Nanobody design against a bacterial RES domain-containing protein

Target, a RES domain-containing protein: MPTAWRLLKTKFAHDAFSGEGARLYGGRWNSSGTAMVYLGESVSLCALEVLVHLQATAPLDAYSLIRVDYDSSYMADVDQTALPPEWADSPPPAEVQQIGDSWVAGSAGLLLRVPSAIVPAESNILLNPKHPDFGTLRISAPVRFRFDPRLFK

Starting nanobody, numbered sequentially along the chain: EVQLVESGGGVVQPGRSLRLSCAASGFSLSRGKMHWVRQAPGKGLEWIGNIYYDGSTKYNPSLKSLVTISRDDSTNTLYLQMNSLRAEDTAIYYCARSPYIKSKSVPAFAYWGKGTLVTVSS

Structure prediction before any mutation:
């Protein structure tokens, strides 16, 4: 079974799979109003995704890492060659957000592999938290994650 | 609503050239990956080529010397130029858009038109 990862502040770990943060604020692959869970294909990519948004006080926060094992038959893929050239821009283009919005609204699948804007040769994984097959995921208990202090010199 | 409408088909003599058009609405051609495909009588679909958002093209190797795909972003129109037409080029020609999400169970193309018939006949 392949593995994906979720890295988040420990205080939110009890709500790691509701998609509420993305629903409130939007993300690259969803607009406000669409619940979405963002996973990484590796722990190191998850860490980089957190670091690019890190506030000055964030090194003091506790982080939790959650393992998600899934059946690869539930994974679909974005075709990176079909994306508009600005897909990786900040802020995210509305057209890119609408891809995820439509995917969730149509209940088209459980998991969607998308390119990472930070490391485009690697992928993040979108999870539809309201998909009827959510129960097929094997989700671990959260484990303490600590950033190496040298990252903040 | 996404729509694709092909035009420019008809009866043409062997050796002549023909330019097909595909008018797109509901999205910008410059933001998607577009294809031309054809279906000859009694045969399956044959891929002709595609055009990427940046205007680069890729062609079926067997047709590469005979066809050119281009796009006019100001009119949101895709073109297929066909040269040195032969009787075996008789087919219904379709333009199609790649979906953003690769699917295991749905057609490779999310949208396509009704097609335009080209008949190469003396």
């Amino acid at each position: 079974m392949p593995t994906a990862w979720r890295l988040l502040k420990t205080k939110f770990a009890h709500d790691a799979f509701s998609g509420e943060g993305a629903r409130l604020y939007g993300g690259r692959w969803n607009s406000s109003g669409t619940a979405m869970v963002y996973l990484g294909e590796s722990v190191s990519l998850c860490a980089l995704e957190v670091l690019v948004h890190l506030q000055a006080t964030a090194p003091l926060d506790a982080y939790s890492l959650i393992r998600v094992d899934y059946d690869s038959s539930y994974m679909a893929d974005v075709d990176q060659t079909a994306l508009p050239p600005e897909w990786a821009d900040s802020p995210p283009p509305a057209e890119v957000q609408q891809i995820g919005d439509s995917w969730v609204a149509g209940s088209a699948g459980l998991l969607l592999r998308v390119p990472s804007a930070i490391v485009p040769a690697e992928s993040n994984i979108l999870l539809n938290p309201k998909h009827p097959d959510f129960g097929t995921l094997r989700i671990s208990a959260p484990v303490r994650f600590r950033f190496d202090p040298r990252l903040f010199k | 609503e996404v729509q694709l409408v092909e035009s420019g088909g008809g009866v043409v003599q062997p050796g002549r050239s023909l330019r097909l058009s595909c008018a797109a609405s509901g999205f910008s051609l410059s933001r998607g990956k577009m294809h031309w495909v054809r279906q000859a009588p009694g045969k399956g679909l044959e891929w002709i080529g595609n055009i990427y958002y940046d205007g680069s093209t890729k062609y079926n190797p067997s047709l590469k010397s005979l066809v050119t795909i281009s796009r006019d972003d100001s009119t949101n129109t895709l073109y297929l130029q066909m040269n040195s037409l032969r009787a075996e080029d008789t087919a219904i020609y379709y333009c199609a858009r790649s979906p953003y999400i690769k699917s295991k169970s749905v057609p490779a193309f999310a949208y396509w038109g009704k097609g335009t018939l080209v008949t190469v006949s003396s």

All structures and binding changes here were predicted by computation, not measured.

The first candidate made the replacements Y53F in CDR2 and K104W in CDR3, and was predicted to bind far worse than the start. Binder Y53 had rested against target P85, while K104 had no consistent partner. The new sequence could not be placed reliably on the target, so the contacts left the loss unexplained.

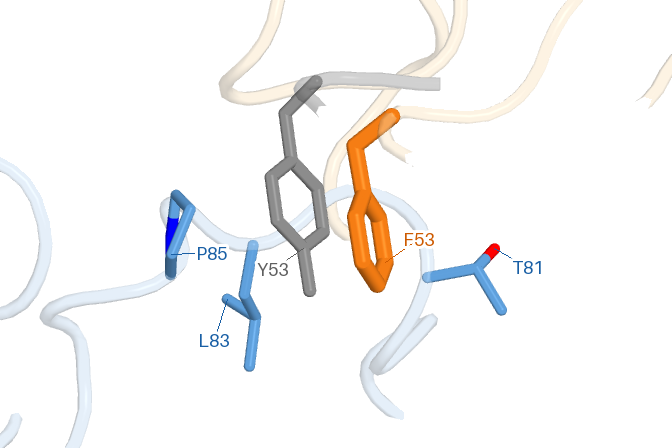
Y53F near target T81, L83 and P85, with the old side chain gray, the new one orange and target residues blue. Each close-up shows one of several predicted models, with close polar atoms joined by dashes; only those that persist from model to model count as bonds in the text.

R31H and K33V, both in CDR1, were together predicted to be deleterious. Binder R31 had formed a salt bridge with target E86, and binder K33 had paired with target D79 while hydrogen-bonding to T81. No dependable pose emerged, but valine and a mostly neutral histidine probably suited these acidic residues poorly. The start remained the incumbent.

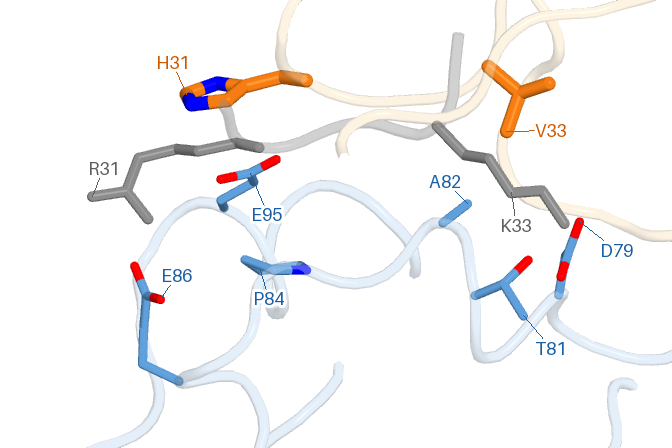
R31H and K33V with target D79, T81, E86 and E95.

G32Y with Y53H was predicted to bind better. Binder G32 had only grazed target A82, whereas tyrosine lay against target E95 and hydrogen-bonded to it. Binder H53 gave up the contact with target P85 and just brushed T81. Nearby, binder R31 picked up target P85, and binder Y100 shifted its packing from target A82 to E95. The added contacts around E95 plausibly drove the gain, though neither replacement was tested alone. This candidate became the incumbent.

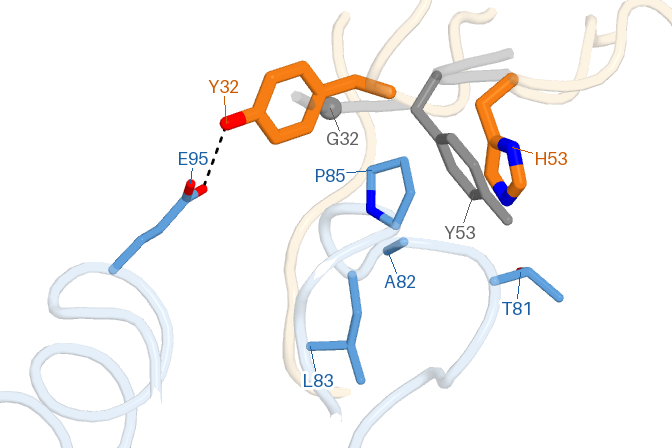
G32Y and Y53H with target T81, A82, P85 and E95.

Combining K102Y and K104F gave a large predicted loss. Binder K102 had shared a backbone hydrogen bond with target D77 and lain against D79, while binder K104 skimmed target S72, S73 and M75. The candidate had no reliable pose. Two aromatic rings may have been poor substitutes for flexible, positive side chains near these aspartates.

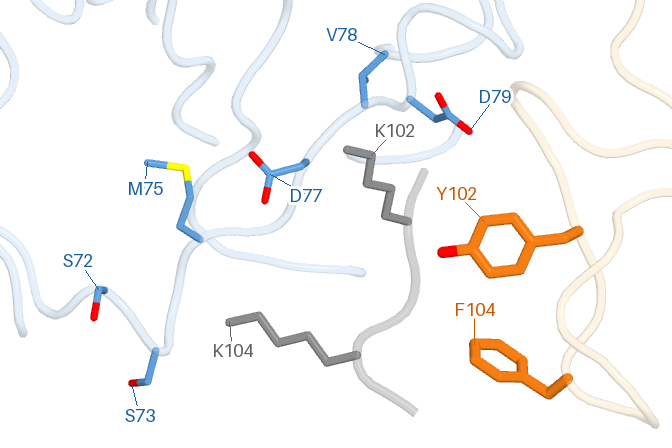
K102Y and K104F laid onto the earlier pose, with target S72, S73, M75, D77 and D79.

The next candidate, R31K with K33R, was predicted to bind worse. The salt bridges to target E86 and D79 survived, as did the hydrogen bond to T81. However, binder position 31 no longer touched target P85, and binder Y52 lost its packing against target T81. Side-chain shape therefore seemed to matter even when charge was conserved.

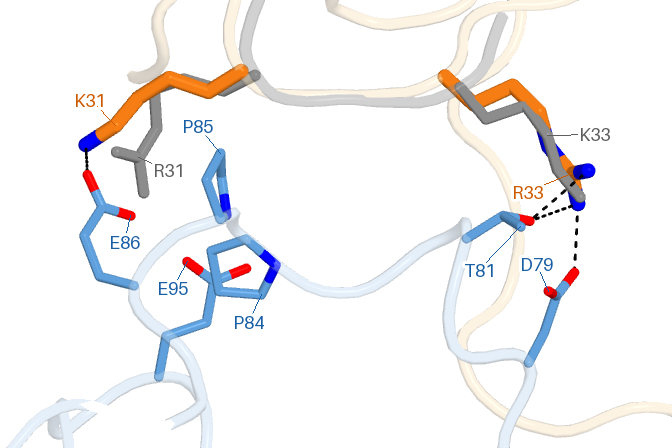
R31K and K33R with target D79, T81, P85 and E86.

Y52S and K104L were jointly predicted to be very harmful. Serine removed the binder ring that had leaned on target T81, and leucine put a nonpolar group where binder K104 had lightly met target S72, S73 and M75. Either could have contributed, and there was no trustworthy pose to distinguish them.

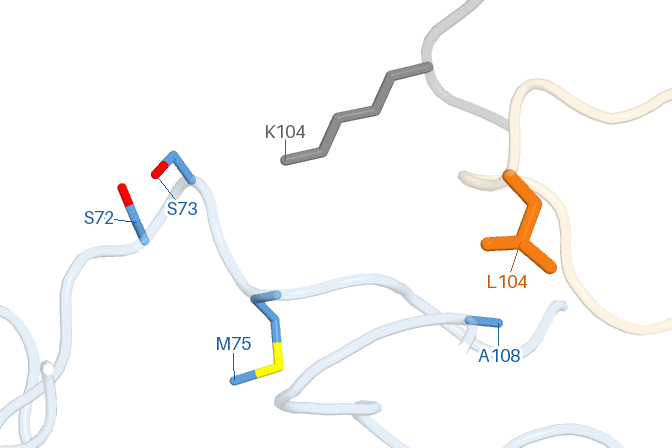
K104L overlaid on the earlier pose, with target S72, S73, M75 and A108.

V106G and A108S in the binder's CDR3 brought a predicted gain, and both were carried forward. Neither position made lasting contact with the target before or after, so the contacts offered no explanation. A change in the loop's flexibility or preferred shape was one possibility.

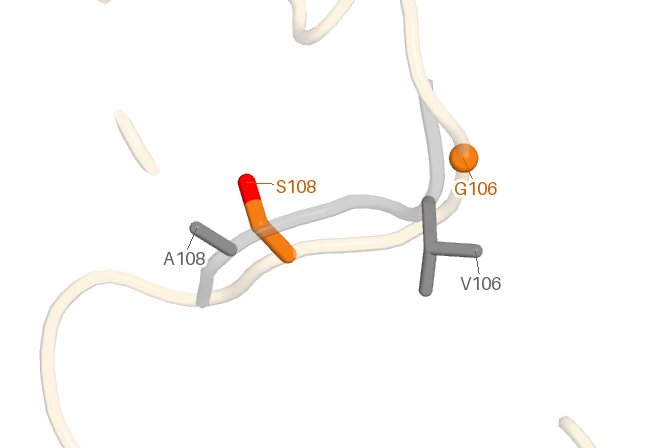
V106G and A108S, with no target residue close enough to draw.

Against this new incumbent, Y32F with Y100N was predicted to bind far worse. Both binder tyrosines had pressed against target E95 and hydrogen-bonded to it. Y100 had also touched target I99 and bonded backbone to backbone with D79. The model found no convincing placement, perhaps because both hydroxyls and one ring had been removed at once.

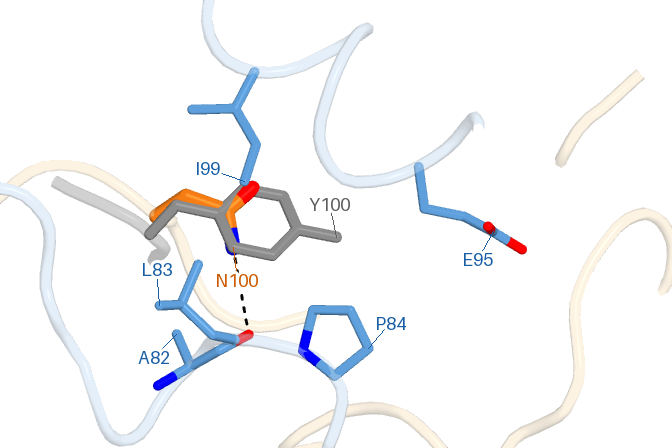
Y100N with target A82, L83, E95 and I99.

At the same positions, Y32W and Y100F were predicted to be deleterious. Binder W32 still lay against target E95. Binder F100 kept the backbone bond to target D79 and nestled against A82, L83 and I99. Both hydrogen bonds to target E95 were gone, however. Binder H53 gained bonds to the target backbone at T81 and L83, and binder K33 reached target A82, but these apparently did not make up for the tyrosine hydroxyls.

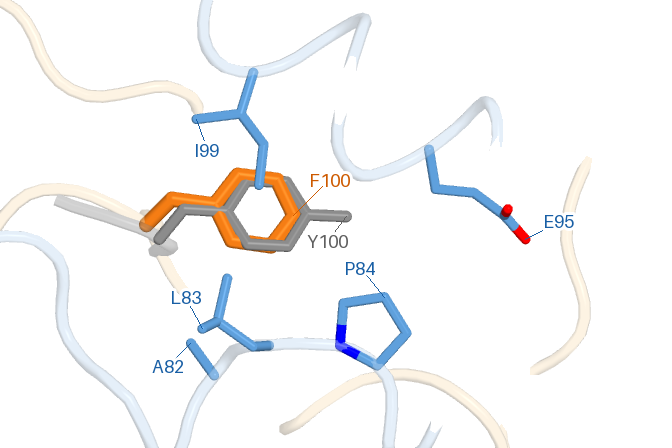
Y100F with target A82, L83, E95 and I99.

The candidate carrying K58D in CDR2 and P107L in CDR3 was predicted to bind better and became the incumbent. Neither position engaged the target steadily in either form, although binder H53 now settled against target P85. An indirect adjustment of the loops was plausible, but the contacts did not establish a cause.

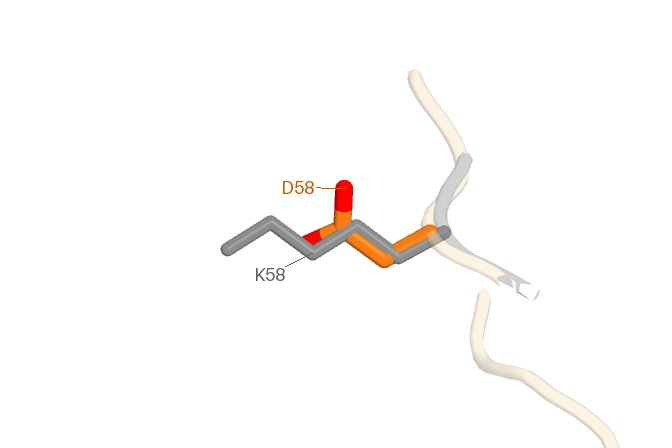
K58D, with no target residue near enough to show.

K33G paired with Y100F was predicted to be strongly deleterious. Glycine removed the binder side chain that had formed a salt bridge with target D79 and both touched and hydrogen-bonded to T81. Phenylalanine lacked the hydroxyl that had reached target E95. Losing polar anchors in two loops may explain why no reliable pose was found.

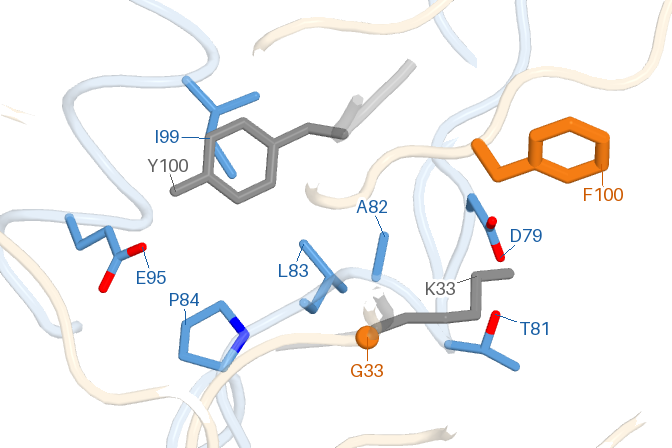
K33G and Y100F laid onto the earlier pose, with target D79, T81, E95 and I99.

Y100W with K102E produced a large predicted loss. Both backbone bonds, to target D79 and D77, persisted, but binder E102 put a negative charge beside those same aspartates, which probably repelled it. Binder W100 lay against target A82 and I99 without engaging E95. Binder Y32 also lost hold of target E95, and binder K104 lost a bond to the backbone of target S73, so charge may have been only part of the cost.

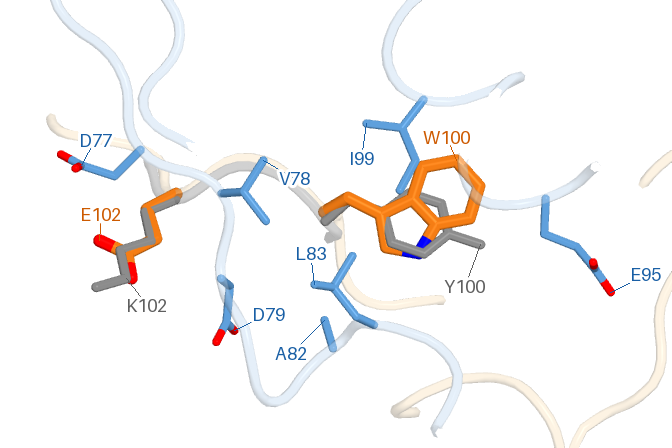
Y100W and K102E with target D77, D79, A82, E95 and I99.

The binder replacements Y32H and P99I were predicted to be harmful. Histidine made only glancing contact with target E95, where the longer tyrosine had packed and hydrogen-bonded. Binder position 99 stayed at the fringe of target D79 and A82, while binder Y100 moved its packing from target E95 to A82 and L83. A looser grip on E95 was again a likely reason.

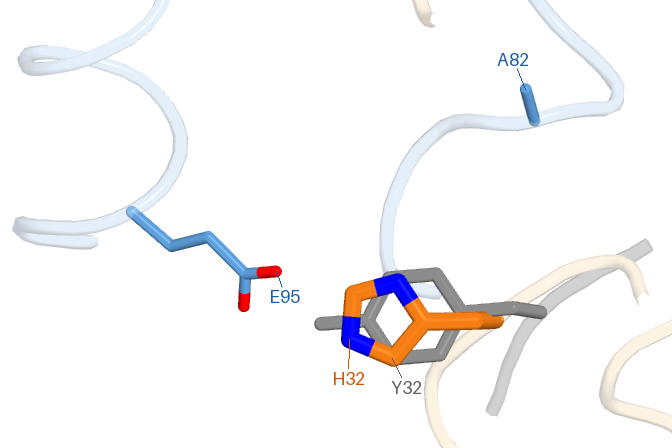
Y32H with target A82 and E95.

With I101W and K104M, the nanobody was predicted to bind far worse. Binder I101 had fitted against the hydrophobic target residues W103 and L112, and in the incumbent K104 hydrogen-bonded to the target backbone at S73 and M75. The candidate's placement was uncertain. Tryptophan may have been too bulky, and methionine's side chain could not donate those hydrogen bonds.

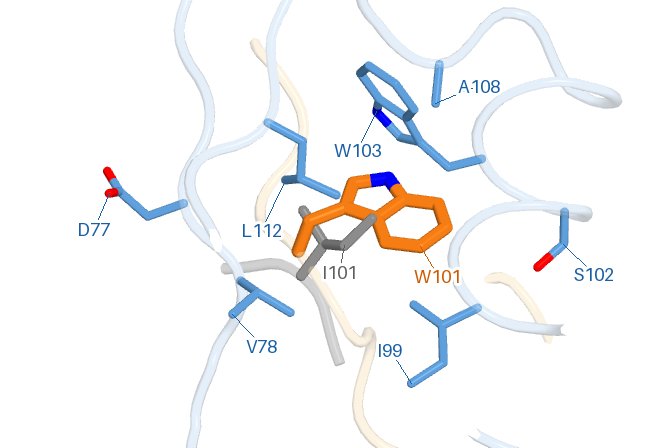
I101W with target V78, I99, W103 and L112.

R31K and I101L together were predicted to be very harmful. In the incumbent, R31 formed salt bridges with target E86 and E95, but lysine kept only the one to E86. Binder L101 touched target V78 and L112, giving up W103. Binder Y32 and Y100 also lost their packing against target E95, and Y100 lost its hydrogen bond there. Arginine's broad charged group and isoleucine's branching may both have mattered.

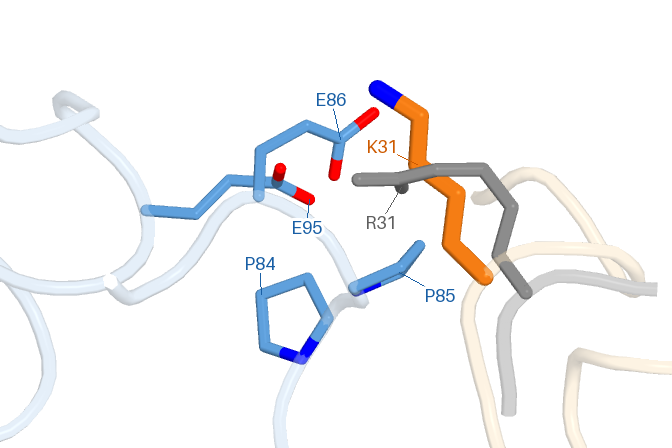
R31K with target P85, E86 and E95.

The best design overall carried G32Y, Y53H, K58D, V106G, P107L and A108S. It was predicted to bind far better than the start, with moderate confidence in its modelled interface.

Final nanobody: EVQLVESGGGVVQPGRSLRLSCAASGFSLSRYKMHWVRQAPGKGLEWIGNIYHDGSTDYNPSLKSLVTISRDDSTNTLYLQMNSLRAEDTAIYYCARSPYIKSKSGLSFAYWGKGTLVTVSS

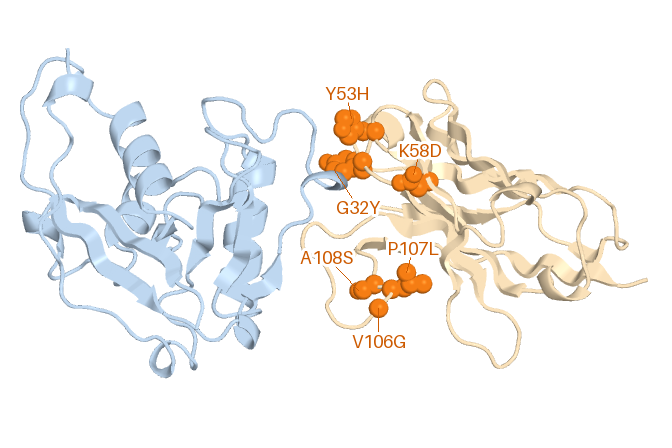
The final complex, with the target pale blue, the binder pale orange and side chains that differ from the start as orange spheres.

The predictions favored a binder that met this acidic surface with positive charges and hydrogen-bond donors: R31 for target E86 and E95, K33 for target D79 and T81, K102 beside target D77 and D79, and K104 for the target backbone at S73 and M75. They favored tyrosines at binder positions 32 and 100, each offering target E95 a ring and a hydroxyl. In CDR3, the backbones of Y100 and K102 paired with target D79 and D77, while I101 between them met target W103 and L112. Binder Y52 and H53 added packing against target T81 and P85.

Candidates fared worse in the predictions when they removed or reversed those positive charges, replaced those tyrosines, or reshaped the side chain at binder position 101, and even conservative pairs lost ground. Room for predicted improvement lay in the pair that added Y32 and in loop positions outside direct contact. Because all replacements came in pairs, the preference at any single position remained an inference.